The target was an AMED_5909 family protein from Pseudonocardiaceae.

Target sequence: MGKQTDFWAVAMTARTLQEVHEVLSRLEPPPDAAPATKRDYHLRSIEVYERIADVDRGHHHEALYWVGREHRKATEHRIS

Starting nanobody, numbered sequentially along the chain: EVQLVESGGGLVQAGGSLRLSCVASGITISNAFMAWYRQPPGNERDWVATIFKRILFYADSVKGRFTVSRDNAKNTLYLQMNSLEPEDTATYYCWDFSRDIWGQGTLVTVSS

Co-folded model of the target and the binder:
Amino acid sequence: MGKQTDFWAVAMTARTLQEVHEVLSRLEPPPDAAPATKRDYHLRSIEVYERIADVDRGHHHEALYWVGREHRKATEHRIS
Amino acid sequence: EVQLVESGGGLVQAGGSLRLSCVASGITISNAFMAWYRQPPGNERDWVATIFKRILFYADSVKGRFTVSRDNAKNTLYLQMNSLEPEDTATYYCWDFSRDIWGQGTLVTVSS
């Protein structure tokens, strides 16, 4: 049995928006990652930011801004 | 095999309403990010609405007129379209974010 830190689980235990930003930055895929990998990151980030908006009430509106930003990144789609 | 099948499109007068359906198979939509997109004739595909659990998003152009919902028992995604305008004319697609799978689309034509 190997040791594996699940930083998504860590993100869901964060108590402040700043902690969310720090943990998610470690999870962000590299610029050359496959589009599906980048989309999955942004989708998962939505749920994290939605949660922290209710936990870190002093930053509620800022967290909701990030919810919208992550959603927009997940919906960016080029139709050829 | 995962499939998405849209239906409910048609010809409708401006000011009218339509309800679109997207029946999913091979995937359980209650645990998936799902979206509606539309492609107006001669234009790019534009995002319309997103649903994940209780989290909902709408494009500014449809807020207050369109409602996305789902029926988990039927594994079906819905788009209720009210107060339709000629600019809503497009082929409407449902999309699974994680699997990058599109339906075949259903055409909505809104006449003035």

No experiment stands behind the structures or binding outcomes given here; all are computed predictions.

The first variant was T50F/S98G. In the starting design, the binder's CDR2 residue Thr50 hydrogen-bonded to and packed against target His71, while Ser98 in CDR3 only grazed target Leu43. The pair was predicted to bind much more weakly, and no reliable pose emerged. Phenylalanine cannot supply threonine's hydrogen bond and glycine may loosen a loop, but the two effects could not be separated.

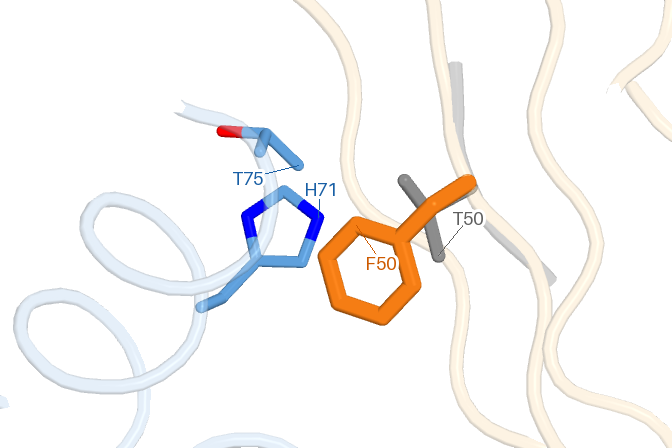
T50F, laid onto the earlier design's pose near target His71 and Thr75, with the old side chain gray, the new one orange and target residues blue. In every panel, a dashed line is a polar contact in that particular model; some don't hold up in repeat predictions, and the text doesn't count them.

F57S replaced a CDR2 ring that lay against target Ile46, Val67 and His71. This variant was a far poorer predicted binder than the incumbent, still the starting design. It could not be placed with confidence, probably because a small polar serine left that largely nonpolar patch uncovered.

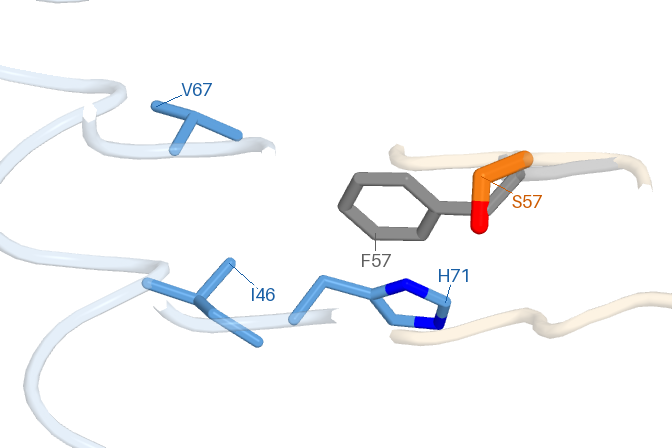
F57S, laid onto the earlier design's pose, with target Ile46, Val67 and His71.

Nearby in CDR2, Ile55 rested on target Ile46 and Glu50, and I55G removed its side chain. The substitution was expected to hurt badly. The model found no convincing complex; lost packing and a more flexible loop were both plausible causes.

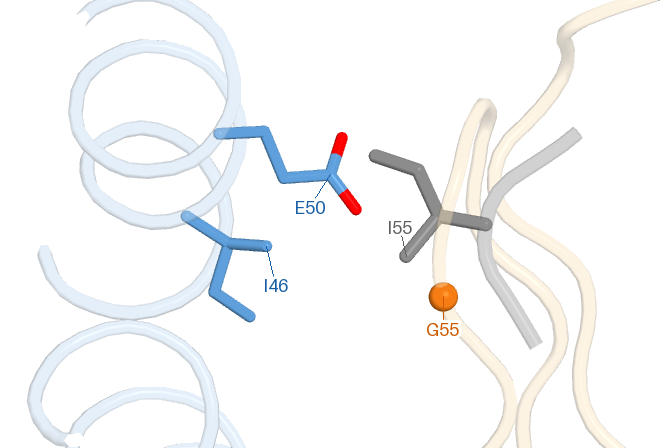
I55G beside target Ile46 and Glu50.

F57V put a branched aliphatic residue where the binder's ring met target Ile46, Val67 and His71. Predicted binding fell sharply, and the pose was again uncertain. Hydrophobicity alone did not seem sufficient here, as valine was probably too short to span the patch.

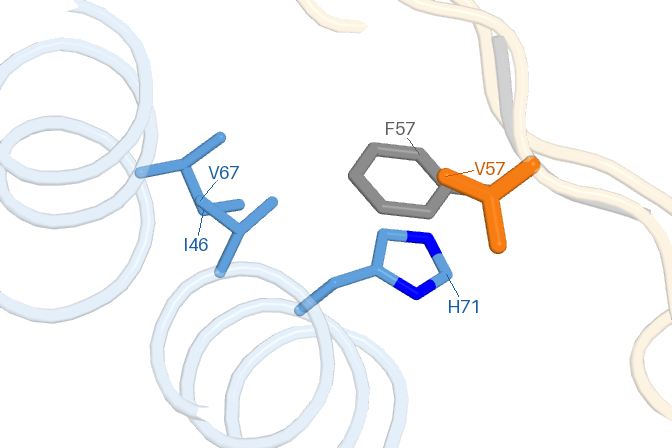
F57V, overlaid on the earlier design's pose, with target Ile46, Val67 and His71.

In CDR1, F33K changed a phenylalanine that packed against target Leu43 and Ile46. The result was a poorer predicted binder with no dependable pose. Those two aliphatic side chains offered nothing to compensate a charge, which likely made lysine a poor neighbor.

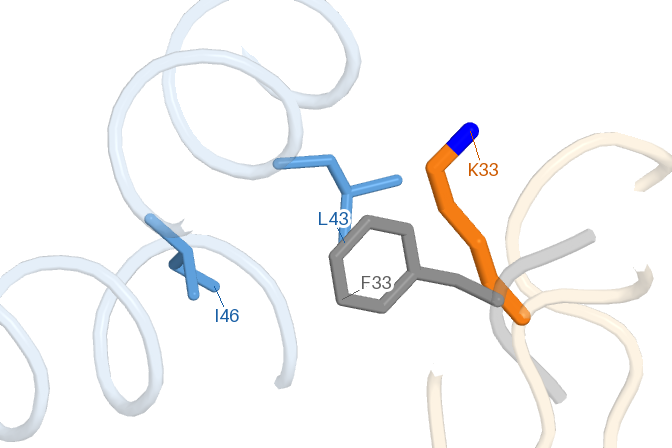
F33K next to target Leu43 and Ile46.

F97M altered CDR3, where Phe97 touched target Arg39, Leu43, Ala74 and Thr75 and hydrogen-bonded to Arg39 through its backbone. This variant was predicted to bind much more tightly and became the incumbent. Met97 kept the backbone bond and the packing on Leu43, Ala74 and Thr75, but no longer packed on Arg39, and the binder's Trp95 and Trp102 lost contact with target His77. A shorter list of contacts did not explain the gain, though a flexible nonpolar chain may have fitted between the target's helices better than a rigid ring.

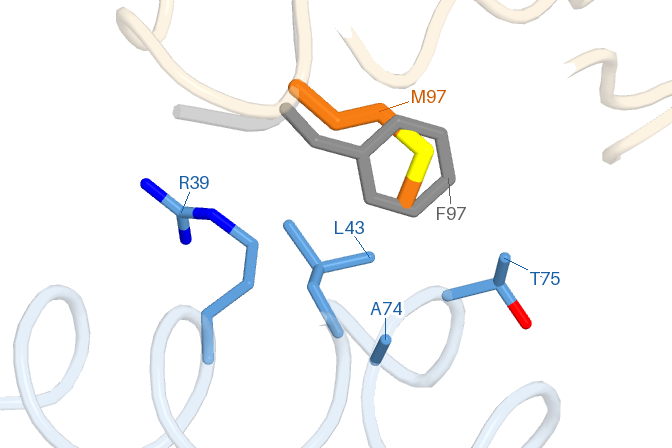
F97M among target Arg39, Leu43, Ala74 and Thr75.

On this background, K53R exchanged the CDR2 lysine that formed a salt bridge with target Glu47. Predicted binding was essentially unchanged, and the incumbent stayed. Arg53 made the same salt bridge, while the binder's Asp100 picked up packing on target Arg39. Either positive side chain appeared to serve the glutamate.

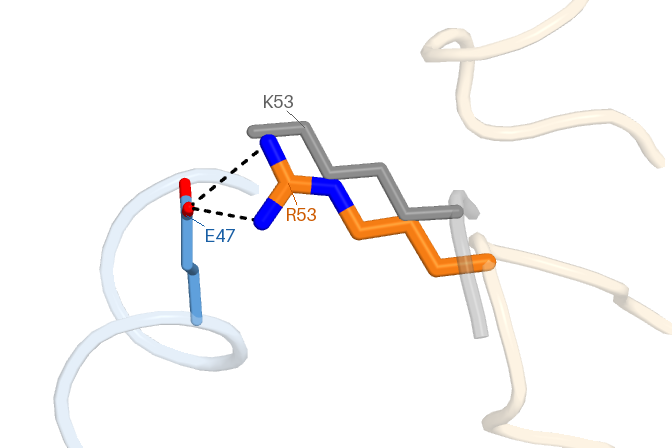
K53R facing target Glu47.

S98R placed a long, basic side chain where the binder's serine had only brushed target Leu43. It was expected to help, and the incumbent now carried F97M/S98R. Arg98 formed a salt bridge with target Asp40 and packed along Leu43 and Arg44, which apparently outweighed the like charge of Arg44 close by. Elsewhere, binder Glu44 gained contact with target Arg78, binder Tyr37 lost its hydrogen bond to the backbone of target Thr75, and Met97 came away from target Ala74.

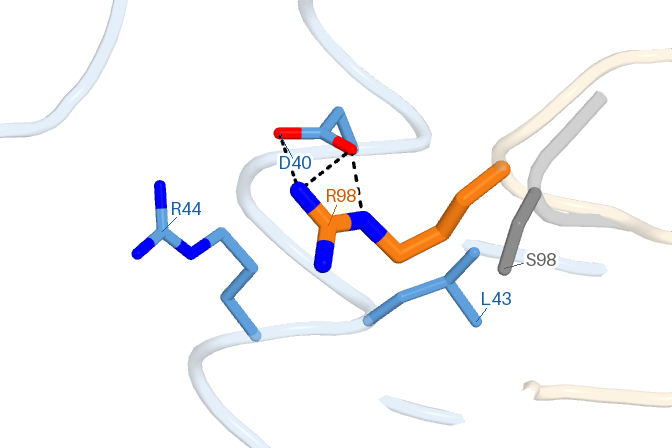
S98R with target Asp40, Leu43 and Arg44.

M97D introduced an acid at the binder position that packed on target Leu43 and bonded through its backbone to Arg39. The variant was predicted to bind far more weakly and had no trustworthy pose. Despite the arginine nearby, the site seemed to need nonpolar bulk, and a short carboxylate would be costly to bury against leucine.

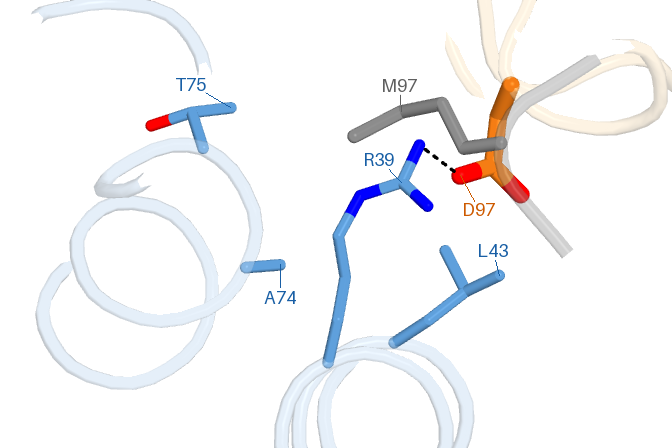
M97D among target Arg39, Leu43, Ala74 and Thr75.

T50Q/I55G changed two CDR2 residues: Thr50, which hydrogen-bonded to and packed on target His71, and Ile55, which now rested on target Glu50. Together they were expected to hurt severely, and no clear binding mode was found. I55G alone had already been damaging in the starting design, so little could be concluded about glutamine at position 50.

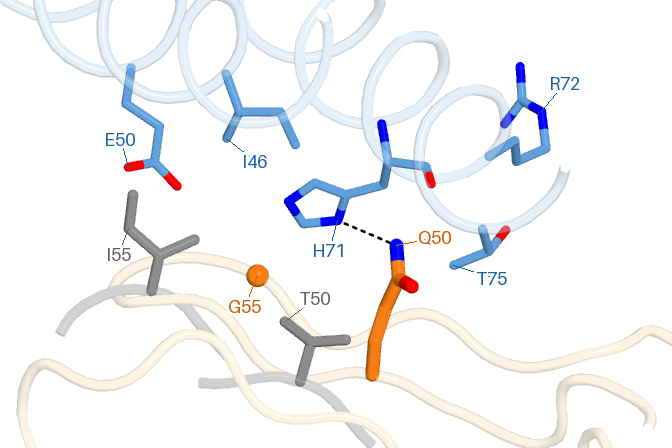
T50Q/I55G with target Ile46, Glu50, His71, Arg72 and Thr75.

F52S took away a CDR2 ring that packed against target Glu47. Binding was predicted to weaken. Ser52 made no lasting contact with the target, although binder Phe33 now touched Glu47, Ile55 regained target Ile46, and Tyr37 recovered its bond to target Thr75. The framework residues Glu44, Arg45 and Asp46 lost interactions with target Arg78 and Ile79. The ring may therefore have helped set the angle of the whole nanobody, besides covering the glutamate.

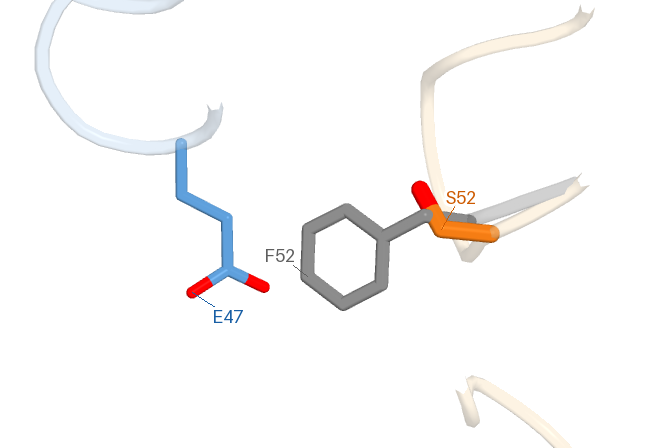
F52S beside target Glu47.

F57S was then made in the F97M/S98R incumbent, where Phe57 lay on target Val67 and His71. It was a much poorer predicted binder, without a settled pose. The changes in CDR3 apparently could not make up for losing this ring.

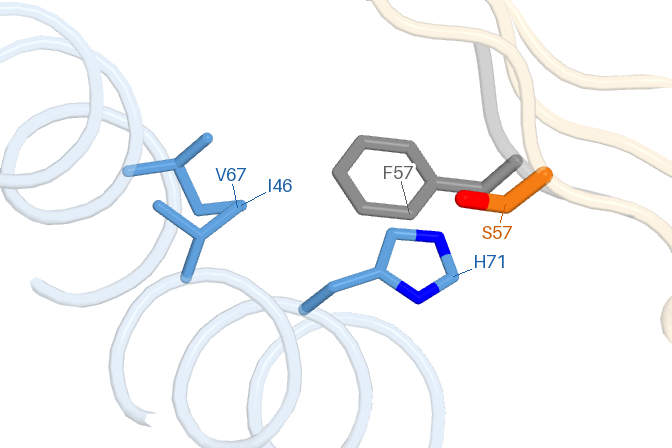
F57S with target Ile46, Val67 and His71.

With F57L, leucine took over from the same ring on target Val67 and His71. The substitution was expected to hurt, though less drastically than serine. Leu57 still reached both residues, and binder Ile55 and Asp100 gained packing on target Ile46 and Arg39, respectively. However, framework Tyr37, Glu44 and Arg45 lost contacts with target Arg78 and Ile79. Leucine seemed large enough to hold the pose, but an imperfect substitute for a flat aromatic face.

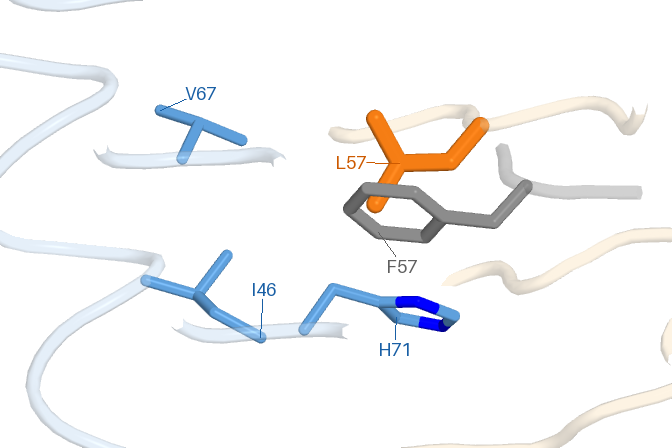
F57L with target Ile46, Val67 and His71.

F57L/R98A combined that exchange at target Val67 and His71 with removal of the arginine that paired with target Asp40 and lay along Leu43 and Arg44. This time the predicted loss of binding was large. Leu57 kept both its contacts, whereas Ala98 scarcely reached target Arg39 and Leu43. The same framework contacts disappeared, although binder Arg45 gained a backbone hydrogen bond to target Arg78. Since F57L alone had cost less, the further drop pointed to the missing salt bridge and packing of Arg98.

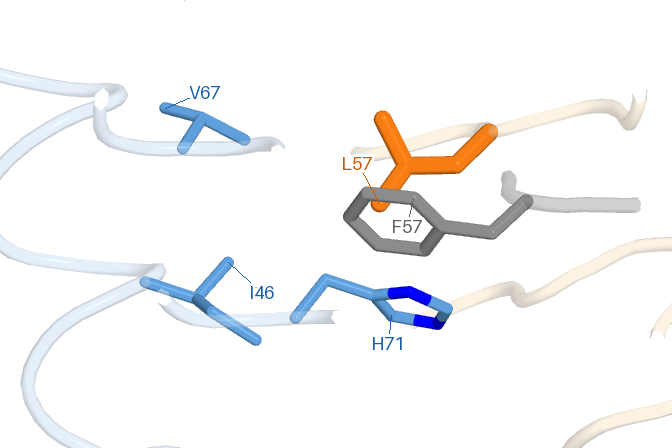
F57L, from the double variant, with target Ile46, Val67 and His71.

K53R/I55L made two conservative changes in CDR2, where Lys53 paired with target Glu47 and Ile55 packed on target Glu50. The variant was a better predicted binder and replaced the incumbent, adding both substitutions to F97M/S98R. Arg53 and Leu55 kept the same partners. Binder Glu44 gained a hydrogen bond to target Ser80, while Met97 lost its backbone bond to target Arg39. K53R had been neutral earlier, which hinted at a role for leucine, but I55L was never tested alone and the local contacts did not account for the improvement.

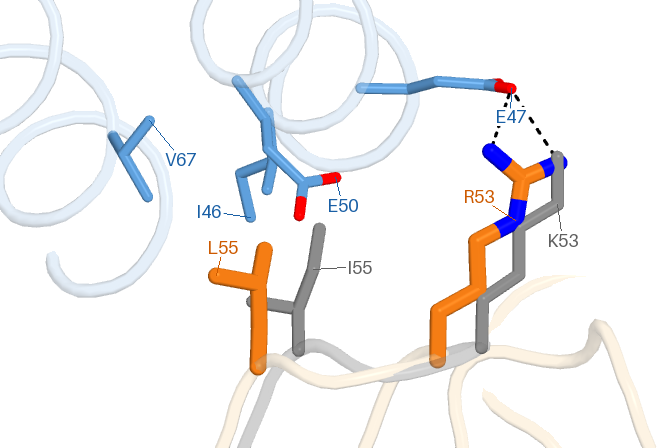
K53R/I55L with target Ile46, Glu47, Glu50 and Val67.

R98Y put an uncharged aromatic residue in place of the arginine that bridged to target Asp40 and packed on Leu43 and Arg44. Much weaker binding was predicted. Tyr98 hydrogen-bonded to Asp40 and Arg44 and packed on Asp40, but gave up the salt bridge and the Leu43 contact. Binder Tyr37 and Met97 recovered earlier interactions, while framework Glu44 and Arg45 lost hydrogen bonds to target Ser80 and Ile79. Neutral hydrogen bonds seemed a poor exchange for the charge pair, even with the repulsion from target Arg44 removed.

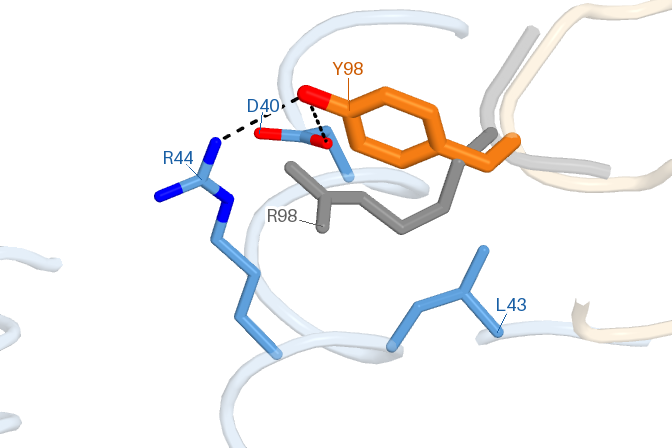
R98Y with target Asp40, Leu43 and Arg44.

F33I/R98N changed both the CDR1 ring on target Leu43 and Ile46 and the CDR3 arginine at target Asp40, Leu43 and Arg44. The combination was a far poorer predicted binder. Ile33 touched only Ile46 and Asn98 hydrogen-bonded to target Glu47, so neither covered Leu43. Binder Arg53 switched its salt bridge from Glu47 to target Glu50, Phe52 gained packing on target Ile46 and Glu50, and binder Glu44 lost its bond to target Ser80. The loss fitted the other replacements of Arg98, but could not be assigned to either substitution alone.

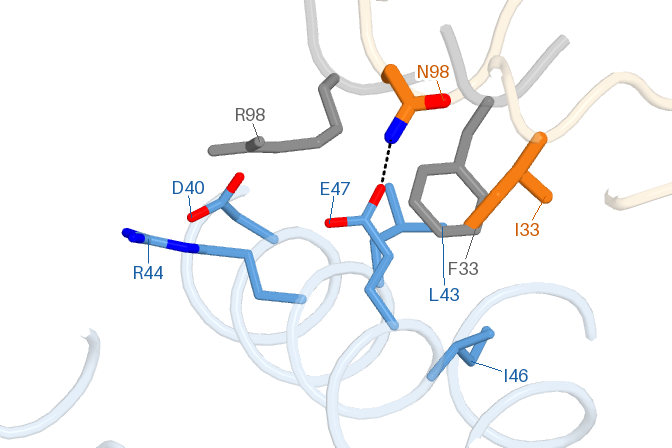
F33I/R98N with target Asp40, Leu43, Arg44, Ile46 and Glu47.

F57N brought an amide to the binder position covering target Val67 and His71. It was expected to hurt greatly, and its placement on the target was unresolved. Asparagine could in principle hydrogen-bond to histidine, but like serine it probably offered too little nonpolar surface.

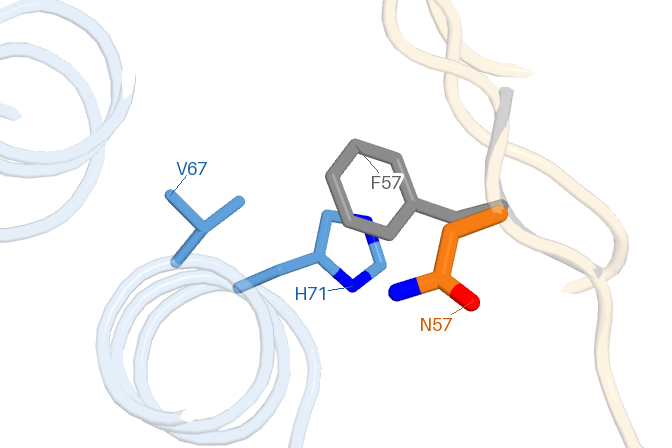
F57N, laid onto the earlier design's pose, with target Val67 and His71.

R54H replaced a CDR2 arginine that formed salt bridges with target Glu50 and Asp54. The variant was predicted to bind about as well as the incumbent and was not carried forward. His54 hydrogen-bonded to Glu50, and binder Arg53 added packing on target Glu47. The lost salt bridges may have been exposed to solvent and worth little, or the new contacts may have offset them.

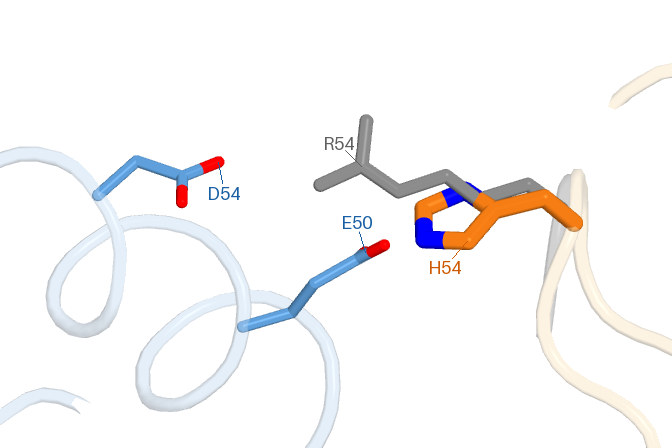
R54H with target Glu50 and Asp54.

The best design overall carried K53R/I55L/F97M/S98R. It had a confidently modelled interface and was predicted to bind much more tightly than the starting nanobody.

Final sequence: EVQLVESGGGLVQAGGSLRLSCVASGITISNAFMAWYRQPPGNERDWVATIFRRLLFYADSVKGRFTVSRDNAKNTLYLQMNSLEPEDTATYYCWDMRRDIWGQGTLVTVSS

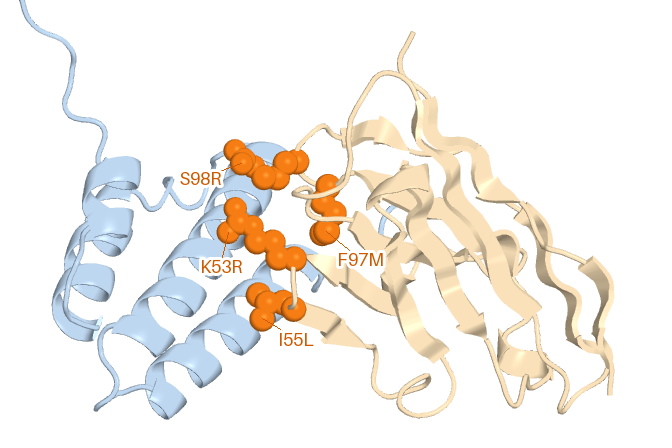
The whole final complex, with the target pale blue, the binder pale orange and the side chains that differ from the start as orange spheres.

Taken together, the predictions favored nonpolar cover for the target's helical face. At binder position 57, phenylalanine suited target Val67 and His71 best; leucine was poorer, and valine, serine and asparagine were much poorer. Position 97 preferred methionine to phenylalanine against target Leu43. Phe33 on target Leu43 and Ile46, Phe52 on target Glu47 and an aliphatic residue at 55 on target Glu50 completed the packing.

Among the charged positions, the predictions most clearly favored Arg98, reaching target Asp40 while lying across Leu43. Position 53 accepted lysine or arginine opposite target Glu47, and position 54 accepted arginine or histidine. Binder Thr50 kept its hydrogen bond to target His71, but was only ever changed alongside another residue. The framework contacts, from Trp47 on target His71 and Thr75 and from Tyr37, Glu44, Arg45, Asp46 and Trp102 on the target's Arg78 to Ser80 tail, were never tested directly.

The changes to avoid, as modelled, were lysine at 33 or aspartate at 97, both charges against a nonpolar surface; shrinking the side chains at 52, 55 or 57; and trading Arg98 for a neutral residue, even one that made new hydrogen bonds.